The target is a bacterial heme-binding protein: MKTKQVITLDDAKRVAAAARAEAAGNHWDVVIAIVDEGGHLKYFEREDAMIGSIEVAIAKAKSALLFRRPSKLWEDKVVAGNSGCLSMPGVLATEGGLPLIIGDDVVGAIGVSGVKSSEDGQVAAAGAKAL

The starting nanobody, numbered sequentially along its chain: QVQLQESGGGLVQAGGSLRLTCALSERIDGGLSEGWFRQPPGKEREFVASLMWDYDIIHYTDSVKGRFTISRDNAENTLYLQMNSLKTEDTAVYYCAALVPGADPDEARWKYWGQGTQVTVSS

Structure prediction before any mutation:
Amino acid sequence: MKTKQVITLDDAKRVAAAARAEAAGNHWDVVIAIVDEGGHLKYFEREDAMIGSIEVAIAKAKSALLFRRPSKLWEDKVVAGNSGCLSMPGVLATEGGLPLIIGDDVVGAIGVSGVKSSEDGQVAAAGAKAL
Amino acid sequence: QVQLQESGGGLVQAGGSLRLTCALSERIDGGLSEGWFRQPPGKEREFVASLMWDYDIIHYTDSVKGRFTISRDNAENTLYLQMNSLKTEDTAVYYCAALVPGADPDEARWKYWGQGTQVTVSS
Repeated sequence: MKTKQVITLDDAKRVAAAARAEAAGNHWDVVIAIVDEGGHLKYFEREDAMIGSIEVAIAKAKSALLFRRPSKLWEDKVVAGNSGCLSMPGVLATEGGLPLIIGDDVVGAIGVSGVKSSEDGQVAAAGAKAL
Repeated sequence: QVQLQESGGGLVQAGGSLRLTCALSERIDGGLSEGWFRQPPGKEREFVASLMWDYDIIHYTDSVKGRFTISRDNAENTLYLQMNSLKTEDTAVYYCAALVPGADPDEARWKYWGQGTQVTVSS
């Protein structure tokens, strides 16, 4: 039996606050979603981002957790013409999802949607840095 | 097959500084993070620092925060660990490693490892 670290609500709040600050500093309206180590929603916030971004942000977080890598990796493969990854369950091939990693442990993931995918990624990265 | 090679270890007095270098033989396809681990005498290998290089996301173990700095030269494909204000408890073999996500979605794996470089901090 192994021991692993898991994200707490306080950890998720800290990550979300940093992501929100980055978005606010750029006047970006985003959805911020954070999932736990099992891929279940741990934290969610949306102010004035469009409602279409709700499911996208959650899906970006789940994709980053499932595959232990940024959702941008799948976007880059599709742009390069390698679109086979789109058939894999749980892939969301748009930047804005990042795994939250400490040492050997993927403790959760963040997903951001509401603006350009590179800007979503910038907001997600600002959040992940606060972990 | 990617090879990682550490250098820059040695003997240093407490309070001193060292800079460790890790040369990677090639950019790791599908690689996510690079990092440093250490194994103190008679103890298990432990995490020191990591960098998710596409996003410049950096994490440190608590005992080195403010004293150690991880960085990367992408053009030279080289990872660094600047170690300042060294303490005797920093004595260890230091390893660089690279994280490549595995096929198993429940596994985060540091897949590639260097051979290690000895750092000895004398009082």

All structures and binding effects here come from computation, and none has been measured.

What happens with the swaps L32I and Y55V?

This mutant ranks far lower than the starting sequence. The binder's L32, in CDR1, rests against target P70, while Y55, in CDR2, lies against target P70, L98 and A125 and hydrogen-bonds to E95. The mutant cannot be placed reliably on the target. Valine lacks tyrosine's reach and hydroxyl, a plausible cause, though L32I may contribute.

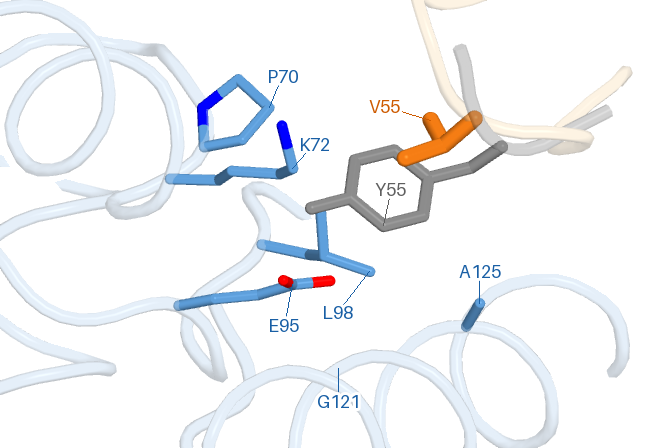
Y55V near target P70, E95, L98 and A125, with the old side chain gray, the new one orange and target residues blue. These views use one predicted model apiece and draw its polar contacts as dashes; the description keeps to bonds found in a majority of the models.

How do P101L and A108I fare in CDR3?

The pair is expected to hurt binding. Leucine keeps proline's contact with target R69, and isoleucine presses against target R68, which alanine only grazed. Framework residue F37 loses its contact with target D104, but the contacts offer no clear explanation.

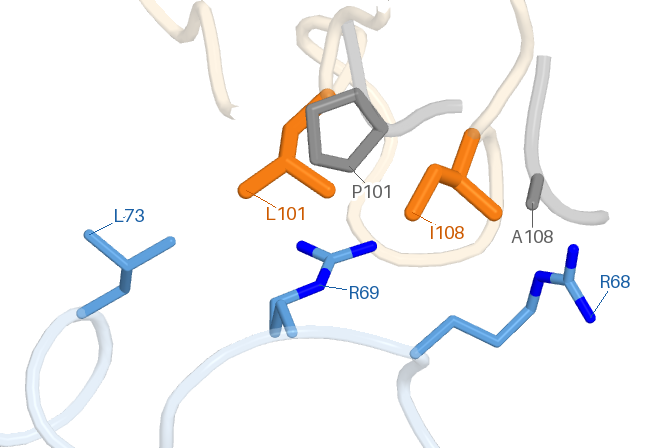
P101L and A108I beside target R68, R69 and L73.

What if Y55V is paired with I57W?

The result is a much poorer predicted binder, with no dependable pose. In CDR2, the binder's I57 normally sits against A125, A128 and K129 on a target helix. Tryptophan may be too bulky there, but the missing tyrosine could also account for the drop.

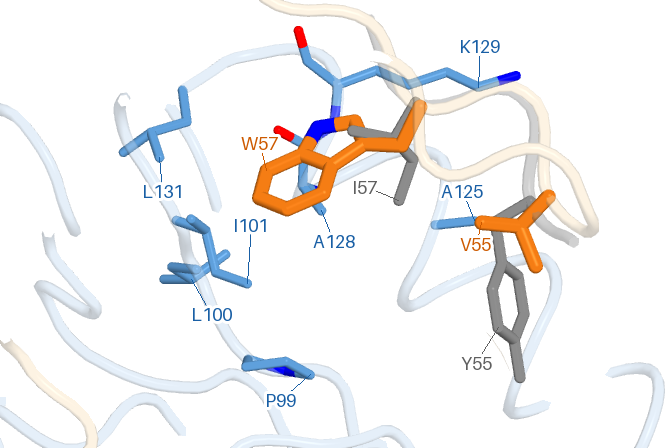
Y55V and I57W, with target I101, A125, A128 and K129.

What do L32P and D104K do?

The calculation disfavors them. Proline keeps target P70 and adds R69, while the CDR3 lysine merely brushes target R68, replacing an aspartate with no stable contact. Binder M52 and H59 gain packing, but F37 loses its contact and G102 its backbone hydrogen bond to target R69. Adding positive charge near two arginines may be part of the cost.

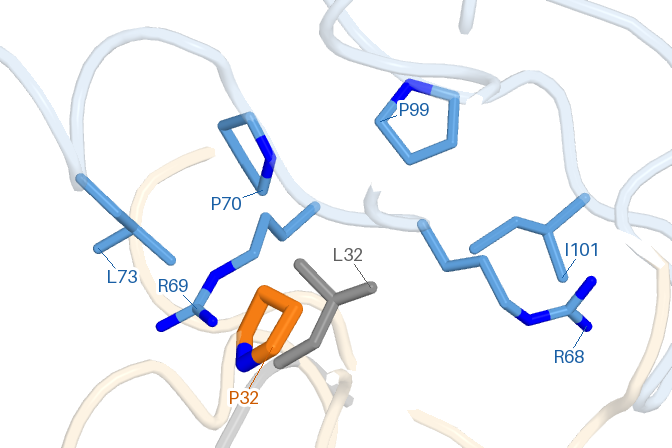
L32P beside target R69 and P70.

How does the mutant with P105Y and E107D compare?

It ranks higher and becomes the parent sequence. Both CDR3 positions previously just skimmed the target. Now tyrosine lies against target M88, and aspartate packs against target R68 and forms a salt bridge with it. Binder F47 and H59 also reach target I102, and L32 reaches R69, although F37 loses its contact. Hydrophobic packing and charge pairing could both contribute.

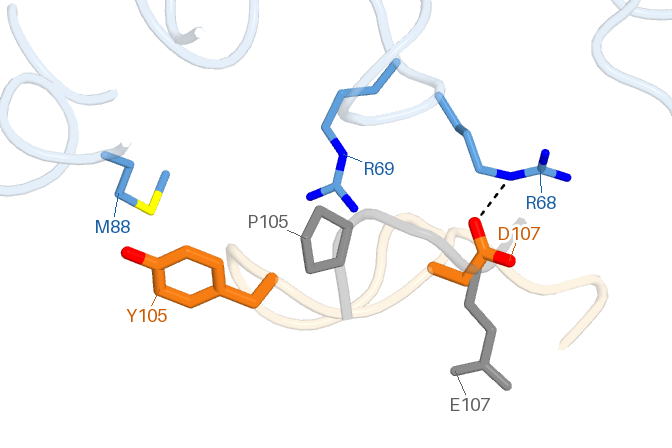
P105Y and E107D with target R68, R69 and M88.

What comes of D56K and I57W in CDR2?

The mutant scores far below the parent sequence, and its placement is uncertain. The binder's D56 lightly touches target K129, so a lysine there could be repelled. Tryptophan again replaces the isoleucine that fits against the target helix, and either swap could be responsible.

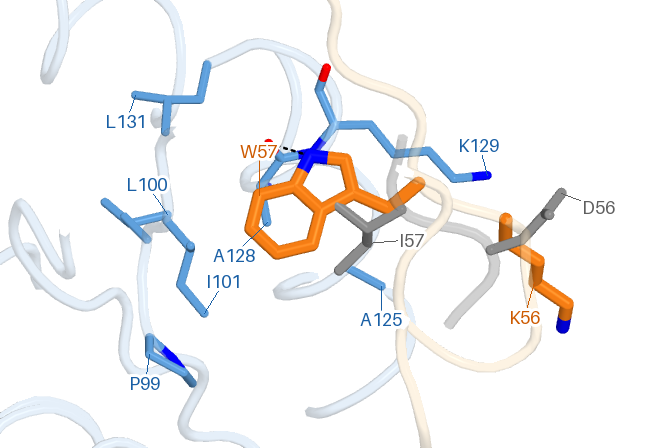
D56K and I57W near target A125, A128 and K129.

What is the effect of M52L with Y105R?

They are expected to hurt binding considerably. In CDR2, methionine grazes target L98 and I101, and leucine only L98. Arginine gives up tyrosine's contact with target M88. The pose shifts, and binder L32, F47 and H59 each lose a contact, suggesting that the disturbance spreads across the interface.

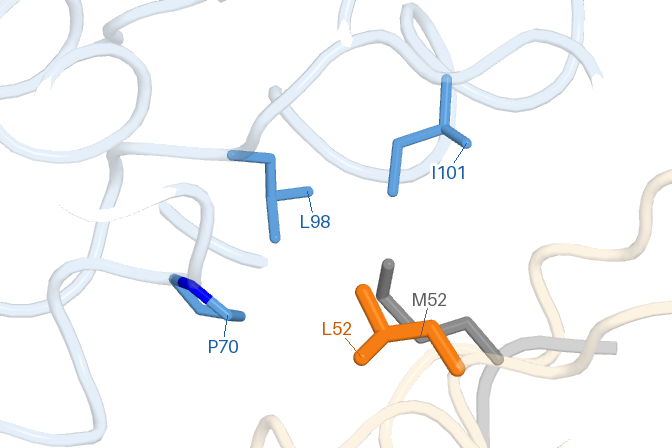
M52L near target P70, L98 and I101.

Where do Y55R and I57L leave the design?

It ranks much lower, and no trustworthy pose emerges. Arginine could in principle pair with target E95, but it lacks the ring that covers target P70 and L98. Leucine keeps position 57 hydrophobic while changing its shape, and its effect cannot be separated from arginine's.

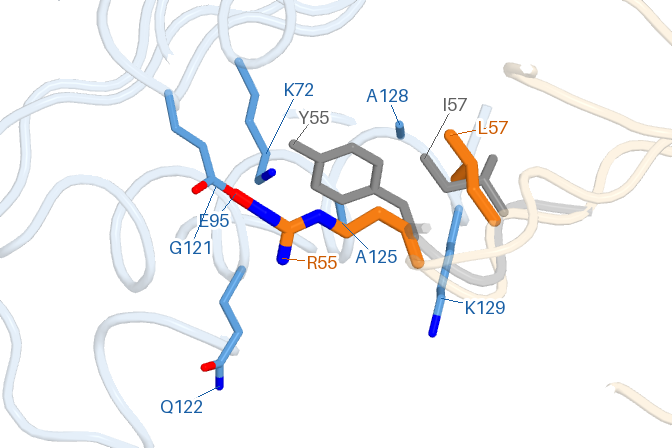
Y55R and I57L with target K72, E95, A125, A128 and K129.

What about D107E and A108T?

This is a poorer predicted binder than the parent sequence. Threonine makes firmer contact with target R68 than alanine did, but glutamate loses aspartate's packing and salt bridge there. Binder F47 and H59 also lose contacts with the target strand at I101 and I102. Since the charge is unchanged, side-chain length may matter at 107.

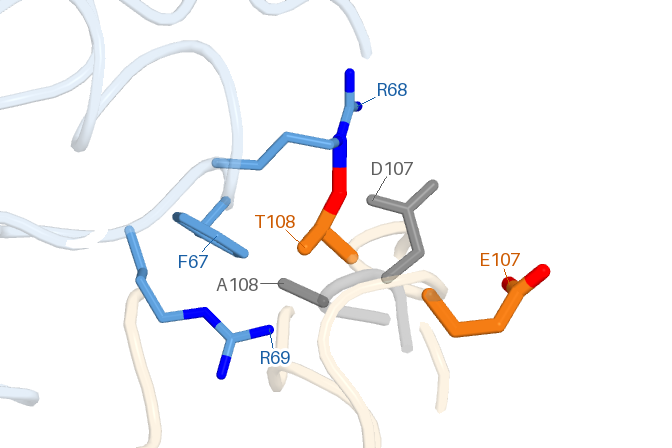
D107E and A108T beside target F67, R68 and R69.

How does the calculation treat I57N with Y105P?

It strongly disfavors the pair and finds no reliable pose. Asparagine puts a polar amide where isoleucine met the target's A125 and A128, and proline removes the tyrosine that reached target M88. The starting sequence was placed successfully with that proline, so I57N is the likelier cause of the lost pose.

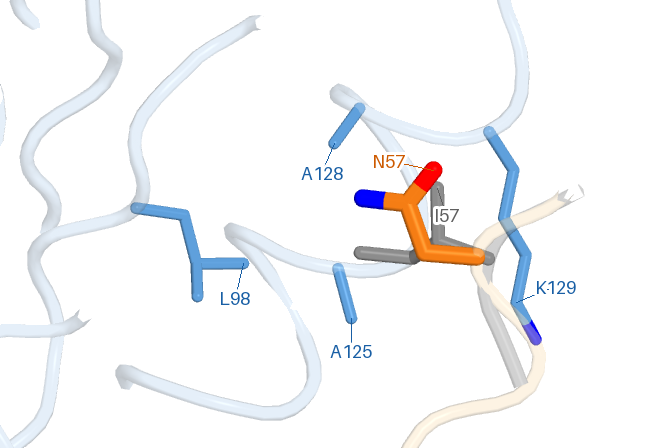
I57N near target L98, A125, A128 and K129.

What follows from G102L and Y105D?

The mutant scores below the parent sequence. Glycine's backbone hydrogen bond to target R69 gives way to a glancing leucine contact, and aspartate, short and charged, makes no lasting contact in place of tyrosine's with target M88. Binder F37 regains target D104, but F47 and H59 lose target I102, and H59 its hydrogen bond to A128.

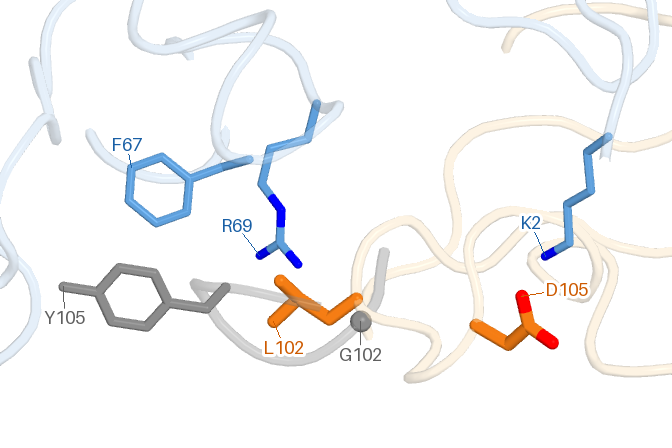
G102L and Y105D with target K2, F67 and R69.

How do M52A and D107W perform together?

They rank far lower, leaving the pose unresolved. Alanine removes most of a side chain lying near target L98 and I101, while tryptophan replaces the acidic partner of target R68 with a large neutral ring. Either could unsettle the fit.

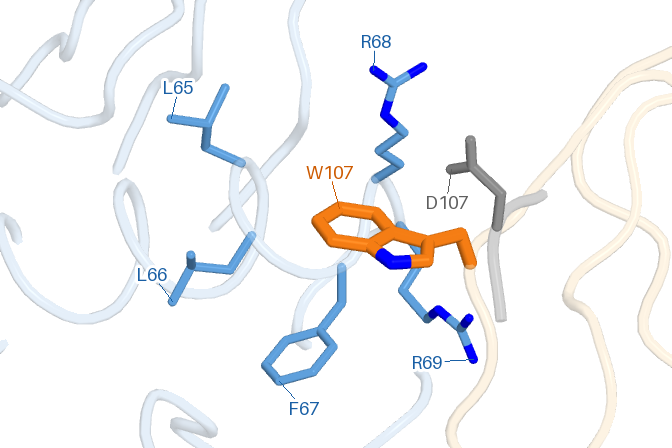
D107W near target L66, F67, R68 and R69.

What does combining Y105V with D107E do?

It is expected to weaken binding. Neither new side chain holds a contact, so the packing on target M88 and the salt bridge to target R68 both disappear. Binder F47 and I57 lose packing too. Valine is hydrophobic but may be too short, and glutamate again fails to stand in for aspartate.

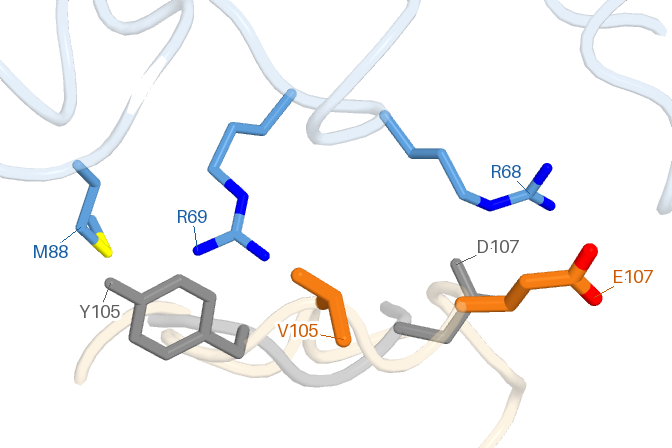
Y105V and D107E with target R68, R69 and M88.

What happens when CDR3 takes L99R and P101Y?

The mutant is a better predicted binder and takes over as the parent sequence. Leucine had no consistent contact, whereas arginine hydrogen-bonds to the backbone of target R68, despite their like charges. Tyrosine keeps proline's contacts with target R69 and L73, possibly with a broader surface. These changes apparently outweigh the loss of binder L32's contact with target P70 and of backbone bonds from G102 and A103 to target R69.

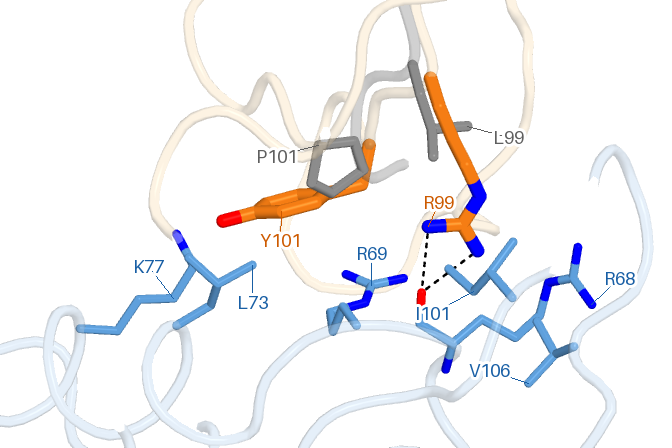
L99R and P101Y with target R68, R69, L73 and K77.

How do Y101R and Y105K compare?

They score about level with the parent sequence, which is retained. Arginine keeps target L73 but loses R69, and lysine still lies against target M88, presumably through its hydrocarbon stem. Binder D107's salt bridge to target R68 goes, as does R99's close approach to that like charge. Neither position seems to require a ring.

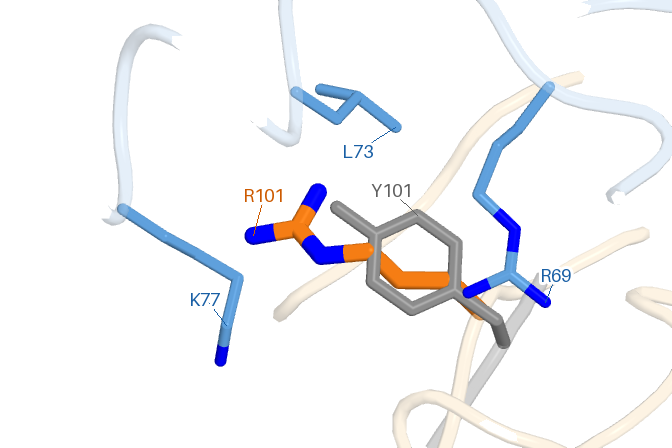
Y101R near target R69, L73 and K77.

What do G102Q and Y105L bring?

The calculation favors this mutant, and both swaps are kept. Glutamine, like the glycine in the parent sequence, has no stable contact, and leucine preserves the packing on target M88. Backbone hydrogen bonds form from binder A103 to target R69 and from D107 to R68, while D107's salt bridge and A108's backbone bond to R68 are lost. R109 replaces R99 as the positive charge close to target R68. A resettled loop may explain the gain, but neither swap can be credited alone.

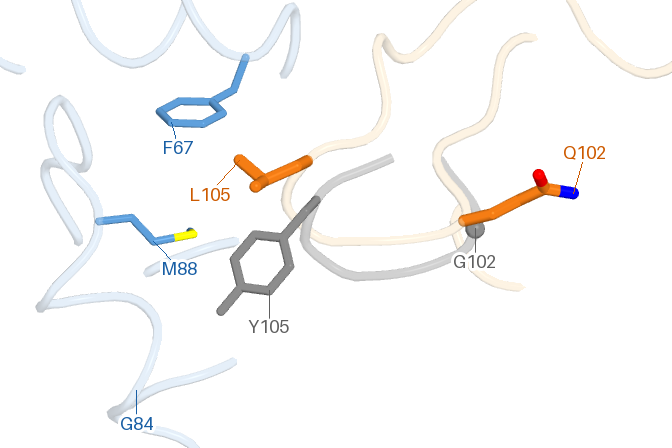
G102Q and Y105L near target F67, G84 and M88.

Which design ranks highest overall?

The mutant carrying L99R, P101Y, G102Q, P105L and E107D, all in CDR3, scores far above the start and has a confidently predicted interface: QVQLQESGGGLVQAGGSLRLTCALSERIDGGLSEGWFRQPPGKEREFVASLMWDYDIIHYTDSVKGRFTISRDNAENTLYLQMNSLKTEDTAVYYCAARVYQADLDDARWKYWGQGTQVTVSS

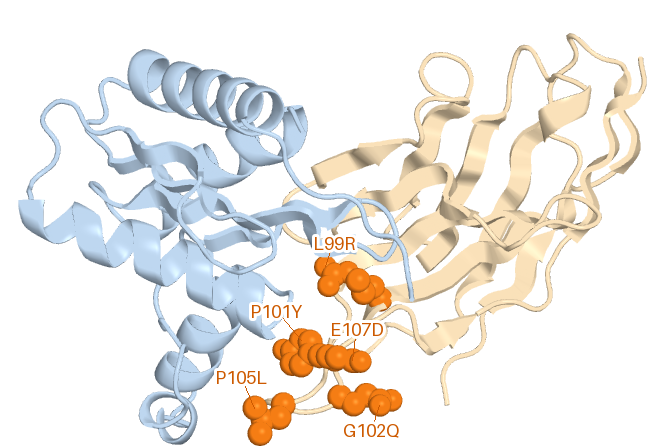
The final complex, with the target pale blue, the binder pale orange and the changed side chains as orange spheres.

What does this target want from a binder?

The predictions favor keeping CDR2 intact: Y55 against target P70, L98 and A125 and bonded to E95, I57 against the helix at A125, A128 and K129, and H59 bonded to the backbone of I101 and A128. Every mutant altering 55 or 57 loses a reliable pose, though each carries two swaps. Both mutants replacing M52 also rank far lower.

In CDR3, the favored design makes backbone hydrogen bonds around target R68 and R69, with R99 bonded to R68's backbone and Y101 covering R69 and L73. Binder D104 ends up forming a salt bridge with target K77 and packing against W74 and M88. Position 105 does best with a side chain that lies against target M88, such as leucine or tyrosine, with lysine tolerated. Aspartate is preferred at 107, even without its salt bridge.

The calculations argue against lysine at 104, against proline, valine, aspartate or arginine at 105, and against glutamate or tryptophan at 107, although all of these are judged in pairs.